# Designing a minibinder against a DUF2017 family protein

A tryptophan sits on one of the target's helices, among leucines, isoleucines and several aspartates. The target is a DUF2017 family protein from Verrucomicrobiota, and the binder is a helical minibinder of 85 residues. None of these binders has been made or assayed, so every structure and outcome here is a prediction.

Target sequence: MKILPTLEGGLRIDTEDDGDWKLLQTITHDAVSCDEHLALRLGNLITDEQVAADWREYIIPDLEEAFHADLAHVASSIAAARVECGGGPGPLWITREDAFHWYGSLNQARLALEEIHQFGPSEDLSPMGIPPQSRNAFLRSQFYCAIQSLLLEHVMR

Starting binder sequence: MLEKYKKLAKAFIEFAKEFLPISGDEFFELEEFIDSNDDPEDITDFVKELAERFLKKSSKSPFSPLFKKIAKFFLKFFKKEEKEE

Predicted starting complex, target first:
Amino acid sequence: MKILPTLEGGLRIDTEDDGDWKLLQTITHDAVSCDEHLALRLGNLITDEQVAADWREYIIPDLEEAFHADLAHVASSIAAARVECGGGPGPLWITREDAFHWYGSLNQARLALEEIHQFGPSEDLSPMGIPPQSRNAFLRSQFYCAIQSLLLEHVMR
Amino acid sequence: MLEKYKKLAKAFIEFAKEFLPISGDEFFELEEFIDSNDDPEDITDFVKELAERFLKKSSKSPFSPLFKKIAKFFLKFFKKEEKEE
């Protein structure tokens, strides 16, 4: 898999095999892998019951809608590109306008993996310092972070 | 003096950390300022400055409109406390 900036100010992901398509599809699967939804998990930081009640009433509905819209967009984009390539090698295009949905979806996936696996601060972590059962998830989290970095550097400047 | 203000400010920073790339050093400095500050007006001003900084940083992020709503949500409670009778 290779990821390159485009002349139009987006990214192109060049898939090479079926494994690359499966890896891309795990983005949205990872994002929804926690039992408790992200909007609810973020609300757990609020200890004041009056503020928490307002959060549940006024913020959670909009958060859930926004989070779902991002995931639906990315999942649809991957599925459509995979079909167009016949499940084989081919490009997936991320336009400048799509970058919003991709960055948000990748962030949701990373937050879900962190909740499940508790990697900790990743700046000094190596795969060997991660328990064996969590190493694949850690590598996926690093892959998602790499895509986000490319989006920030080349698309969302 | 106002533990509620400190808790709300910390919750806001935690939300920002979950949406925006904030380094561990930056996060530590932000929390340390809140913990060491006993003036509710200074904490309120700090949260306003952070909200402006993070909104600018998020302007190209898919969370920009939602983060603005979250920032307004938290700032409402600081402003509401000023009107407490």
């Amino acid at each position: 898999m290779k990821i390159l900036p485009t002349l139009e100010g987006g990214l192109r992901i060049d898939t090479e095999d079926d494994g690359d398509w499966k890896l891309l599809q795990t983005i949205t699967h990872d994002a929804v892998s926690c039992d408790e939804h992200l909007a609810l998990r973020l609300g757990n930081l609020i200890t004041d019951e009056q503020v928490a009640a307002d959060w549940r009433e006024y913020i959670i509905p909009d958060l859930e809608e926004a989070f779902h819209a991002d995931l639906a967009h990315v999942a649809s984009s991957i599925a459509a590109a995979r079909v167009e390539c016949g499940g084989g090698p081919g490009p997936l295009w991320i336009t400048r306008e799509d970058a919003f949905h991709w960055y948000g979806s990748l962030n949701q996936a990373r937050l879900a993996l962190e909740e499940i696996h508790q990697f900790g601060p990743s700046e000094d972590l190596s795969p060997m310092g991660i328990p064996p059962q969590s190493r694949n998830a850690f590598l996926r989290s690093q892959f998602y972070c790499a895509i986000q970095s490319l989006l920030l550097e080349h698309v969302m400047r | 003096m106002l533990e509620k203000y400190k808790k709300l400010a910390k919750a806001f920073i935690e939300f920002a950390k979950e949406f925006l790339p904030i380094s561990g050093d930056e996060f530590f400095e932000l929390e340390e300022f809140i913990d060491s500050n006993d003036d509710p007006e200074d904490i309120t001003d700090f949260v306003k400055e952070l909200a402006e900084r993070f909104l600018k940083k998020s302007s190209k992020s898919p969370f920009s409109p939602l983060f603005k709503k979250i920032a307004k949500f938290f700032l409402k409670f600081f402003k509401k406390e000023e009107k407490e009778e």

Each trial mutates the working design, meaning the best binder so far, and is compared with it.

## Trial 1: Positions 19, 60 and 73

With valine in place of Phe19, leucine in place of Lys60 and histidine in place of Phe73, the binder scores below the starting design. Neither can be placed reliably on the target, so contacts cannot explain the difference. The starting sequence remains the working design.

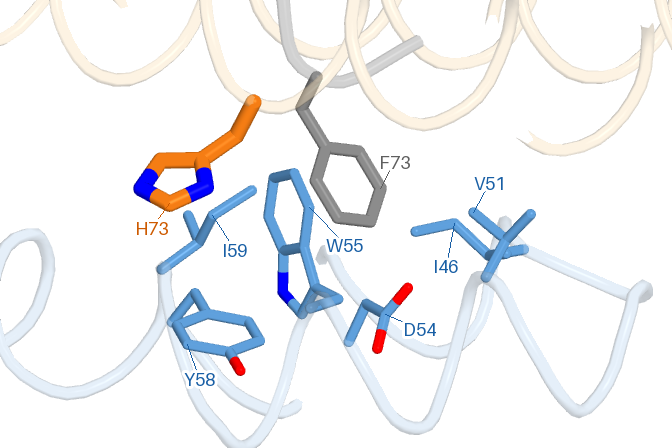
Histidine (orange) in place of Phe73 (gray), with target residues in blue, including Val51, Trp55 and Ile59. Only one of the repeated predictions is pictured each time, with dashes for its possible hydrogen bonds; some don't hold up in repeat predictions, and the text doesn't count them.

## Trial 2: Positions 18 and 21

Leucine in place of Glu18, together with glycine in place of Pro21, is predicted to boost binding. The binder now adopts a defined position. In helix 1, its Leu18 rests against target Leu42, Asn107 and Leu111 and makes a backbone hydrogen bond to that asparagine. Gly21, in the following loop, grazes target Tyr103 and Leu152.

Leucine plausibly suits these largely nonpolar neighbors better than a charged glutamate, and glycine may free the backbone to turn, but the two effects cannot be separated. Both mutations are kept.

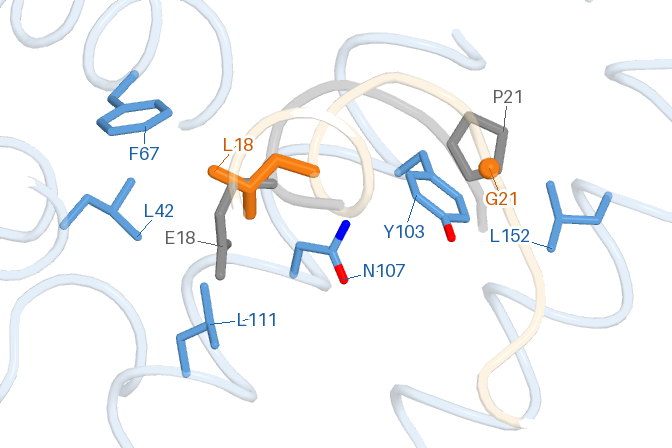
Leucine in place of Glu18 and glycine in place of Pro21, with the old binder overlaid on the new pose beside target Leu42, Tyr103, Asn107 and Leu111.

## Trial 3: Positions 15 and 19

The calculation strongly favors isoleucine in place of Phe15 combined with leucine in place of Phe19. In helix 1, Ile15 retains the phenylalanine's contacts with target Leu42 and Trp55 and adds Leu45 and Ile46. Position 19 stays against target Phe67 while trading Leu63 for Leu42.

Binder Ala11 also reaches target Ile46, and binder Leu20 and Gly21 gain backbone hydrogen bonds to target Tyr103. The smaller side chains may let the whole helix seat more closely. Both enter the working design.

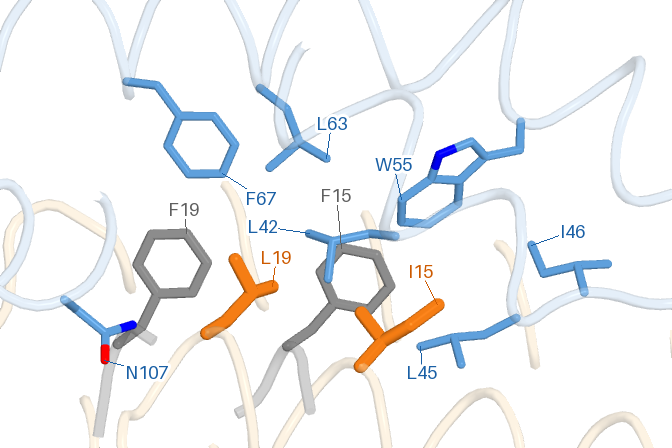
Isoleucine in place of Phe15 and leucine in place of Phe19, with target Leu42, Leu45, Ile46, Trp55 and Phe67.

## Trial 4: Positions 7 and 77

Aspartate in place of Lys7 plus glutamine in place of Phe77 is predicted to be harmless, with no clear gain. Position 7 only brushes target Thr47 either way. In helix 4, Gln77 holds on to target Val51 but loses the ring's contact with Asp54. Binder Lys80 gains a salt bridge to that aspartate, perhaps offset by binder Glu81 nearing the like-charged target Asp48. Neither mutation is kept.

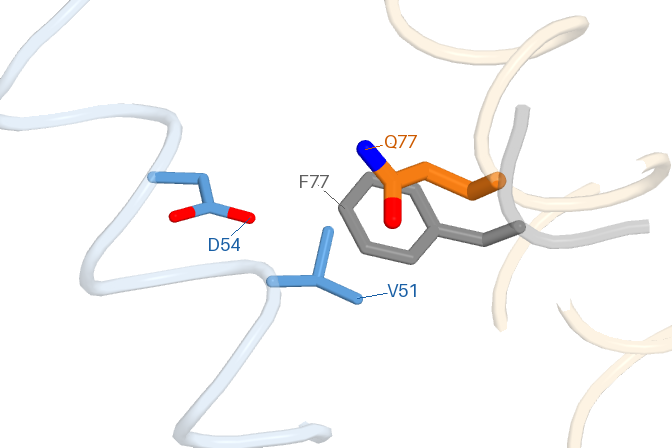
Glutamine in place of Phe77, with target Val51 and Asp54.

## Trial 5: Positions 62 and 73

A variant with isoleucine in place of Pro62 and valine in place of Phe73 ranks far worse and is dropped. It has no dependable placement on the target. In the working design, loop residue Pro62 meets target Phe100, while Phe73 in helix 4 spans target Val51, Asp54, Trp55 and Ile59. Valine is probably too short to cover that patch, though a looser loop could also contribute.

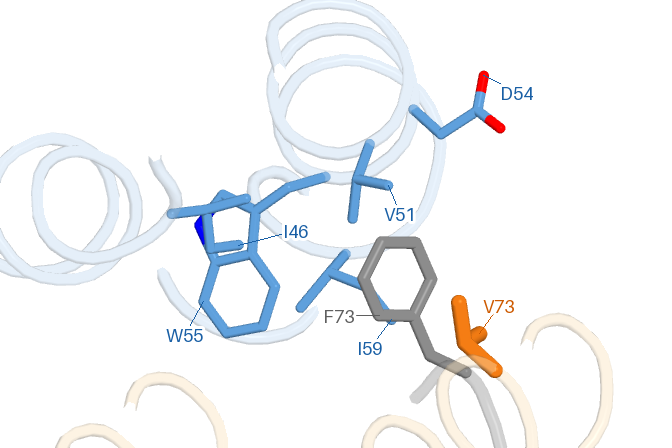
Valine in place of Phe73, overlaid on the working design's pose with target Val51, Asp54, Trp55 and Ile59.

## Trial 6: Positions 7 and 73

Threonine in place of Lys7 with tyrosine in place of Phe73 is predicted to diminish binding sharply. No reliable complex emerges. Position 7 merely skims target Thr47 and tolerates aspartate in trial 4, so suspicion falls on the tyrosine, whose hydroxyl may fit poorly among target Val51, Trp55 and Ile59. The working design stands.

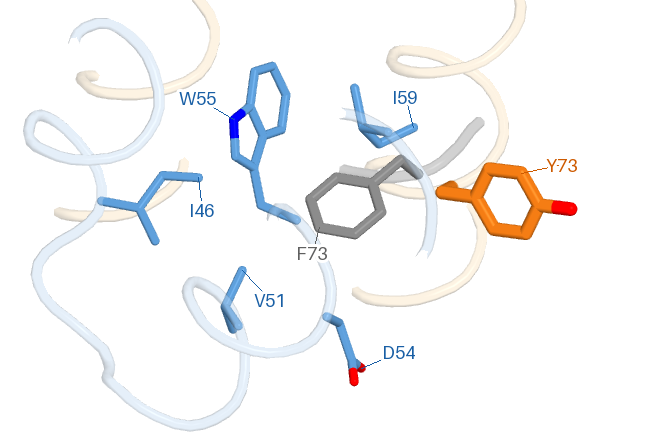
Tyrosine in place of Phe73, overlaid on the working design's pose with target Ile46, Val51, Trp55 and Ile59.

## Trial 7: Positions 15 and 19

With valine in place of both Ile15 and Leu19, the binder scores far below the working design. Val15 retains only target Trp55, and Val19 leaves target Leu42 and Phe67 for a faint touch on Leu63. Binder Leu20 also loses its hydrogen bond to target Tyr103. Valine seems too small at one or both positions, suggesting a limit to the trimming of trial 3. The pair is discarded.

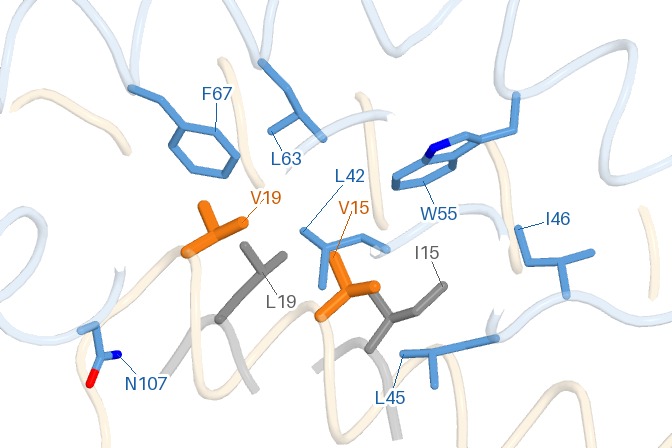
Valine in place of Ile15 and Leu19, with target Leu42, Trp55, Leu63 and Phe67.

## Trial 8: Positions 11 and 77

Valine in place of Ala11 and tryptophan in place of Phe77 leave the ranking about level. The binder shifts, with position 11 moving from target Ile46 to Leu45 and position 77 keeping target Val51 but not Asp54. Binder Leu8 and Glu14 change partners, and binder Ile15 loses target Leu42. The gains and losses appear to cancel, and neither mutation is adopted.

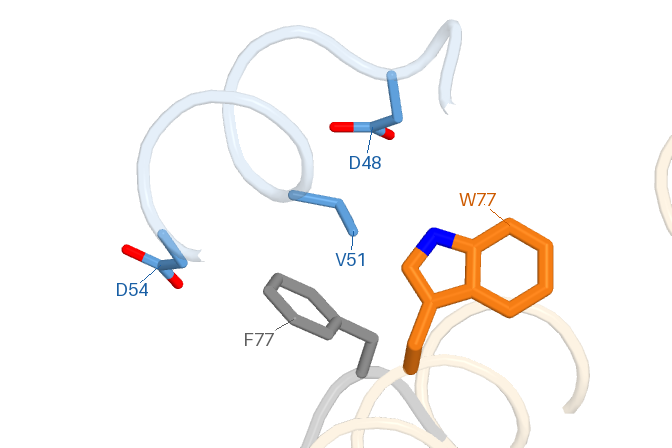
Tryptophan in place of Phe77, with target Asp48, Val51 and Asp54.

## Trial 9: Positions 19, 21 and 77

Tryptophan in place of Leu19, serine in place of Gly21 and lysine in place of Phe77 are together strongly disfavored by the calculation. Trp19 lies against target Leu63 instead of Leu42 and Phe67. Ser21 meets target Leu152, but the backbone hydrogen bonds from positions 20 and 21 to target Tyr103 disappear.

Added bulk may displace the end of helix 1. A new salt bridge from Lys77 to target Asp54 does not rescue the variant, which is set aside.

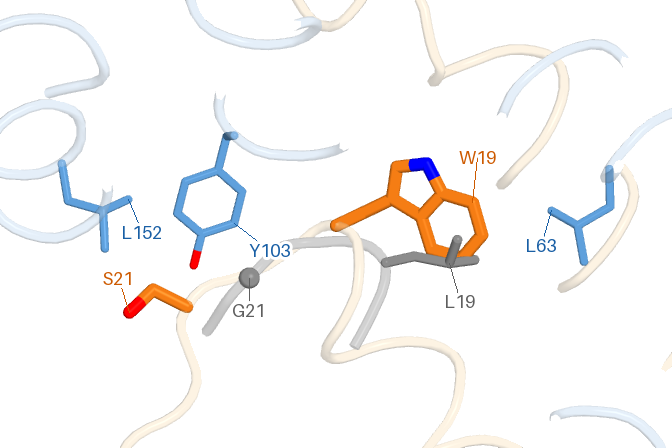
Tryptophan in place of Leu19 and serine in place of Gly21, with the old binder overlaid on the new pose beside target Leu63, Tyr103 and Leu152.

## Trial 10: Positions 20 and 74

Tyrosine in place of both Leu20 and Phe74 is predicted to be very harmful. The binder moves, and position 20 gives up its backbone bond to target Tyr103 without finding a lasting partner. In helix 4, Tyr74 keeps target Trp55 but loses Ile46, while binder Ile15 and Leu19 also shed contacts. Either the larger ring at 20 or the hydroxyl at 74 could be responsible. Neither is retained.

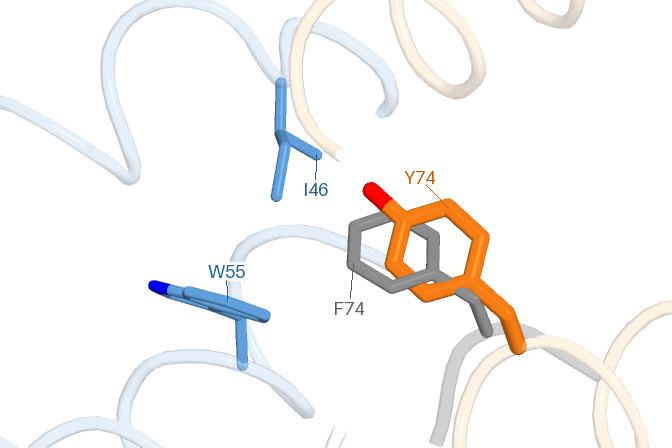
Tyrosine in place of Phe74, with target Ile46 and Trp55.

## Trial 11: Positions 66 and 69

Glutamate in place of Leu66 with glutamine in place of Lys69 scores about the same as the working design. In helix 4, position 66 stays on target Leu63, exchanges Asp62 for Ala66 and brings a negative charge near Asp70. Gln69 loses target Ile59 and turns a salt bridge with target Asp62 into a hydrogen bond. New contacts from binder Ile22 to target Tyr103, Cys145 and Gln148 may offset the poorer charge pairing. The working design is unchanged.

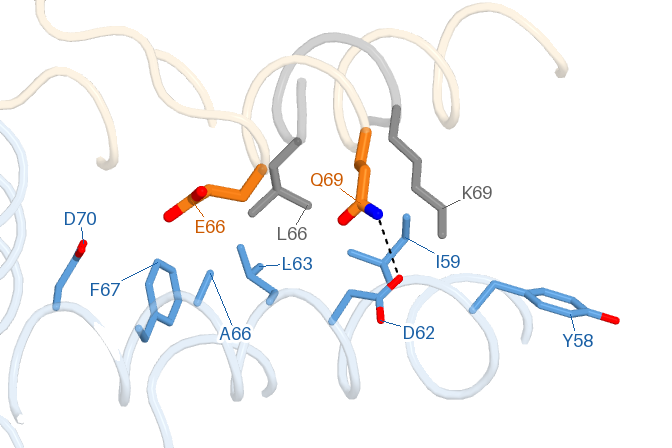
Glutamate in place of Leu66 and glutamine in place of Lys69, with target Asp62, Leu63, Ala66 and Asp70.

## Trial 12: Positions 11 and 77

The binder ranks worse with phenylalanine in place of Ala11 and tyrosine in place of Phe77. Where alanine touches only target Ile46, Phe11 also covers Leu42, Leu45 and Trp55, and Tyr77 adds a hydrogen bond to target Asp54. However, binder Ile15 loses target Leu42 and Ile46, and binder Glu14 loses target Leu45. The ring at 11 seems to compete for surface its neighbors already cover. Both mutations are dropped.

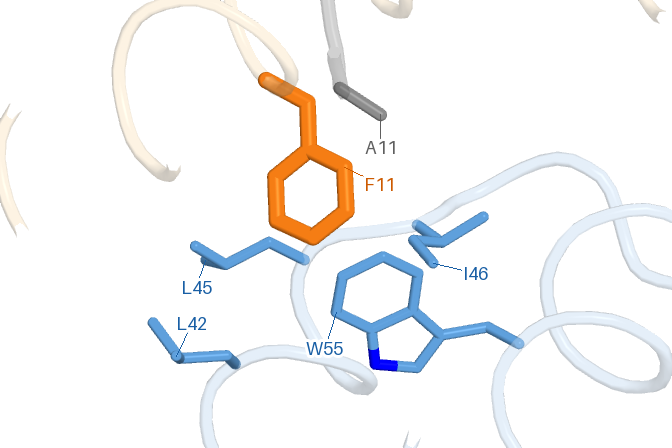
Phenylalanine in place of Ala11, with target Leu42, Leu45, Ile46 and Trp55.

## Trial 13: Positions 61, 73 and 76

Combining tryptophan in place of Ser61, asparagine in place of Phe73 and histidine in place of Lys76 is predicted to diminish binding greatly. The variant's position on the target becomes uncertain, and it is rejected. In the working design, Ser61 lies against target Phe100 and Lys76 forms a salt bridge with target Asp54. Disturbing either could matter, as could putting a small polar amide where Phe73 meets target Trp55.

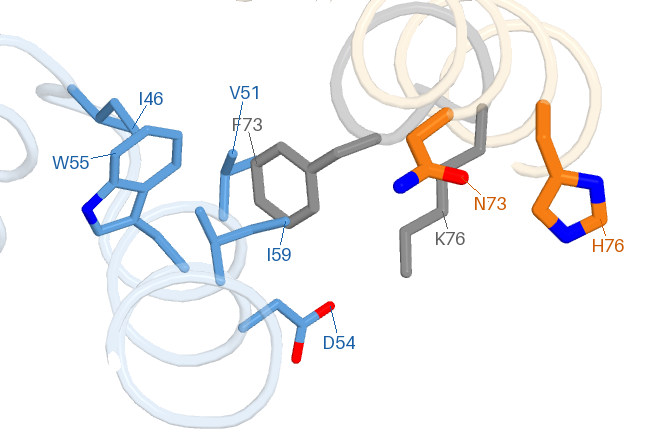
Asparagine in place of Phe73 and histidine in place of Lys76, overlaid on the working design's pose with target Val51, Asp54 and Trp55.

## Trial 14: Positions 63 and 73

The calculation heavily disfavors tryptophan in place of Phe63 paired with valine in place of Phe73, and finds no trustworthy arrangement of the complex. Binder Phe63 in helix 4 normally touches target Phe67, where tryptophan might be crowded. Since valine at 73 accompanies the same result in trial 5, it is the likelier cause. The working design stays as it is.

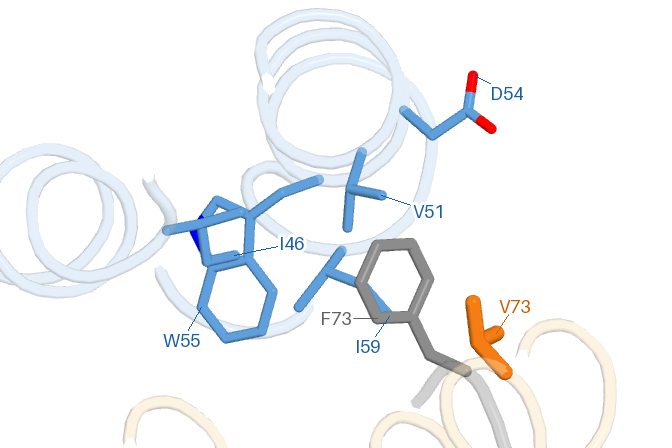
Valine in place of Phe73, overlaid on the working design's pose with target Ile46, Val51, Trp55 and Ile59.

## Trial 15: Positions 25, 63 and 77

Glutamate in place of Asp25, leucine in place of Phe63 and glutamine in place of Phe77 are jointly predicted to be helpful. In helix 2, Asp25 lies near the like-charged target Glu123, whereas Glu25 has no persistent contact, which may ease repulsion. Binder position 63 moves from target Phe67 to Ala66, and Gln77 keeps only target Val51.

Binder Ile22 takes over Gly21's backbone bond to target Tyr103 and settles against target Cys145 and Gln148. Those contacts also arise in trial 11 without a net gain, so they may not be the whole explanation. No single mutation can be credited, and all three are kept.

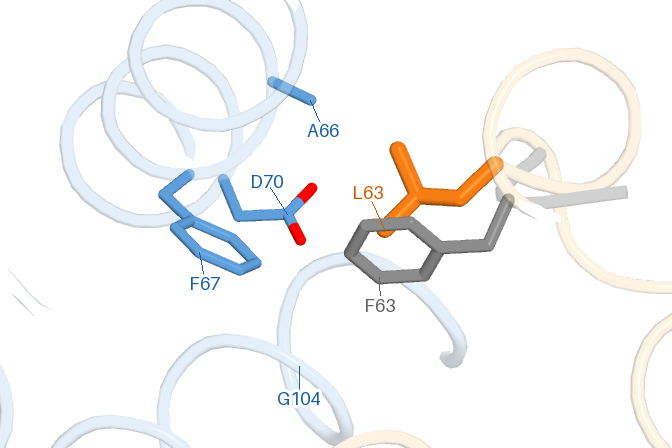
Leucine in place of Phe63, with target Ala66, Phe67 and Asp70.

## The resulting design

The design from trial 15 is the best overall, ranking far above the start with a confidently predicted interface. It carries Leu18 and Gly21 from trial 2, Ile15 and Leu19 from trial 3, and Glu25, Leu63 and Gln77 from trial 15.

Final binder sequence: MLEKYKKLAKAFIEIAKLLLGISGEEFFELEEFIDSNDDPEDITDFVKELAERFLKKSSKSPLSPLFKKIAKFFLKQFKKEEKEE

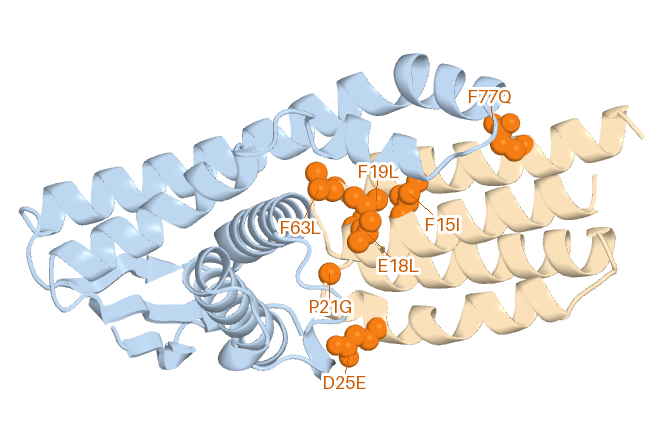
The final complex, with the target in pale blue, the binder in pale orange and side chains that differ from the start as orange spheres.

## What this target wants from a binder

The predictions favor two helices covering the nonpolar surface around target Trp55. On helix 1, they prefer medium-sized aliphatic side chains, with Ile15, Leu18 and Leu19 gathered around target Leu42 and a small residue at 11. On helix 4, they favor phenylalanine at 73 and 74, both against target Trp55. Every variant lacking Phe73 ranks worse, although each carries other mutations too.

Around this core, the favored design has glycine at 21, in a stretch whose backbone hydrogen-bonds to target Tyr103. Its Lys4 and Lys69 pair with target Asp48 and Asp62, and its loop at 60 to 62 rests on target Phe100. Binder positions 7 and 77 appear more forgiving.

The predictions argue against shrinking both 15 and 19 to valine, placing large rings at 11, 15 or 19, and introducing tyrosine at 73 or 74. An extra salt bridge or hydrogen bond at the rim is not expected to make up for disturbed packing in the core.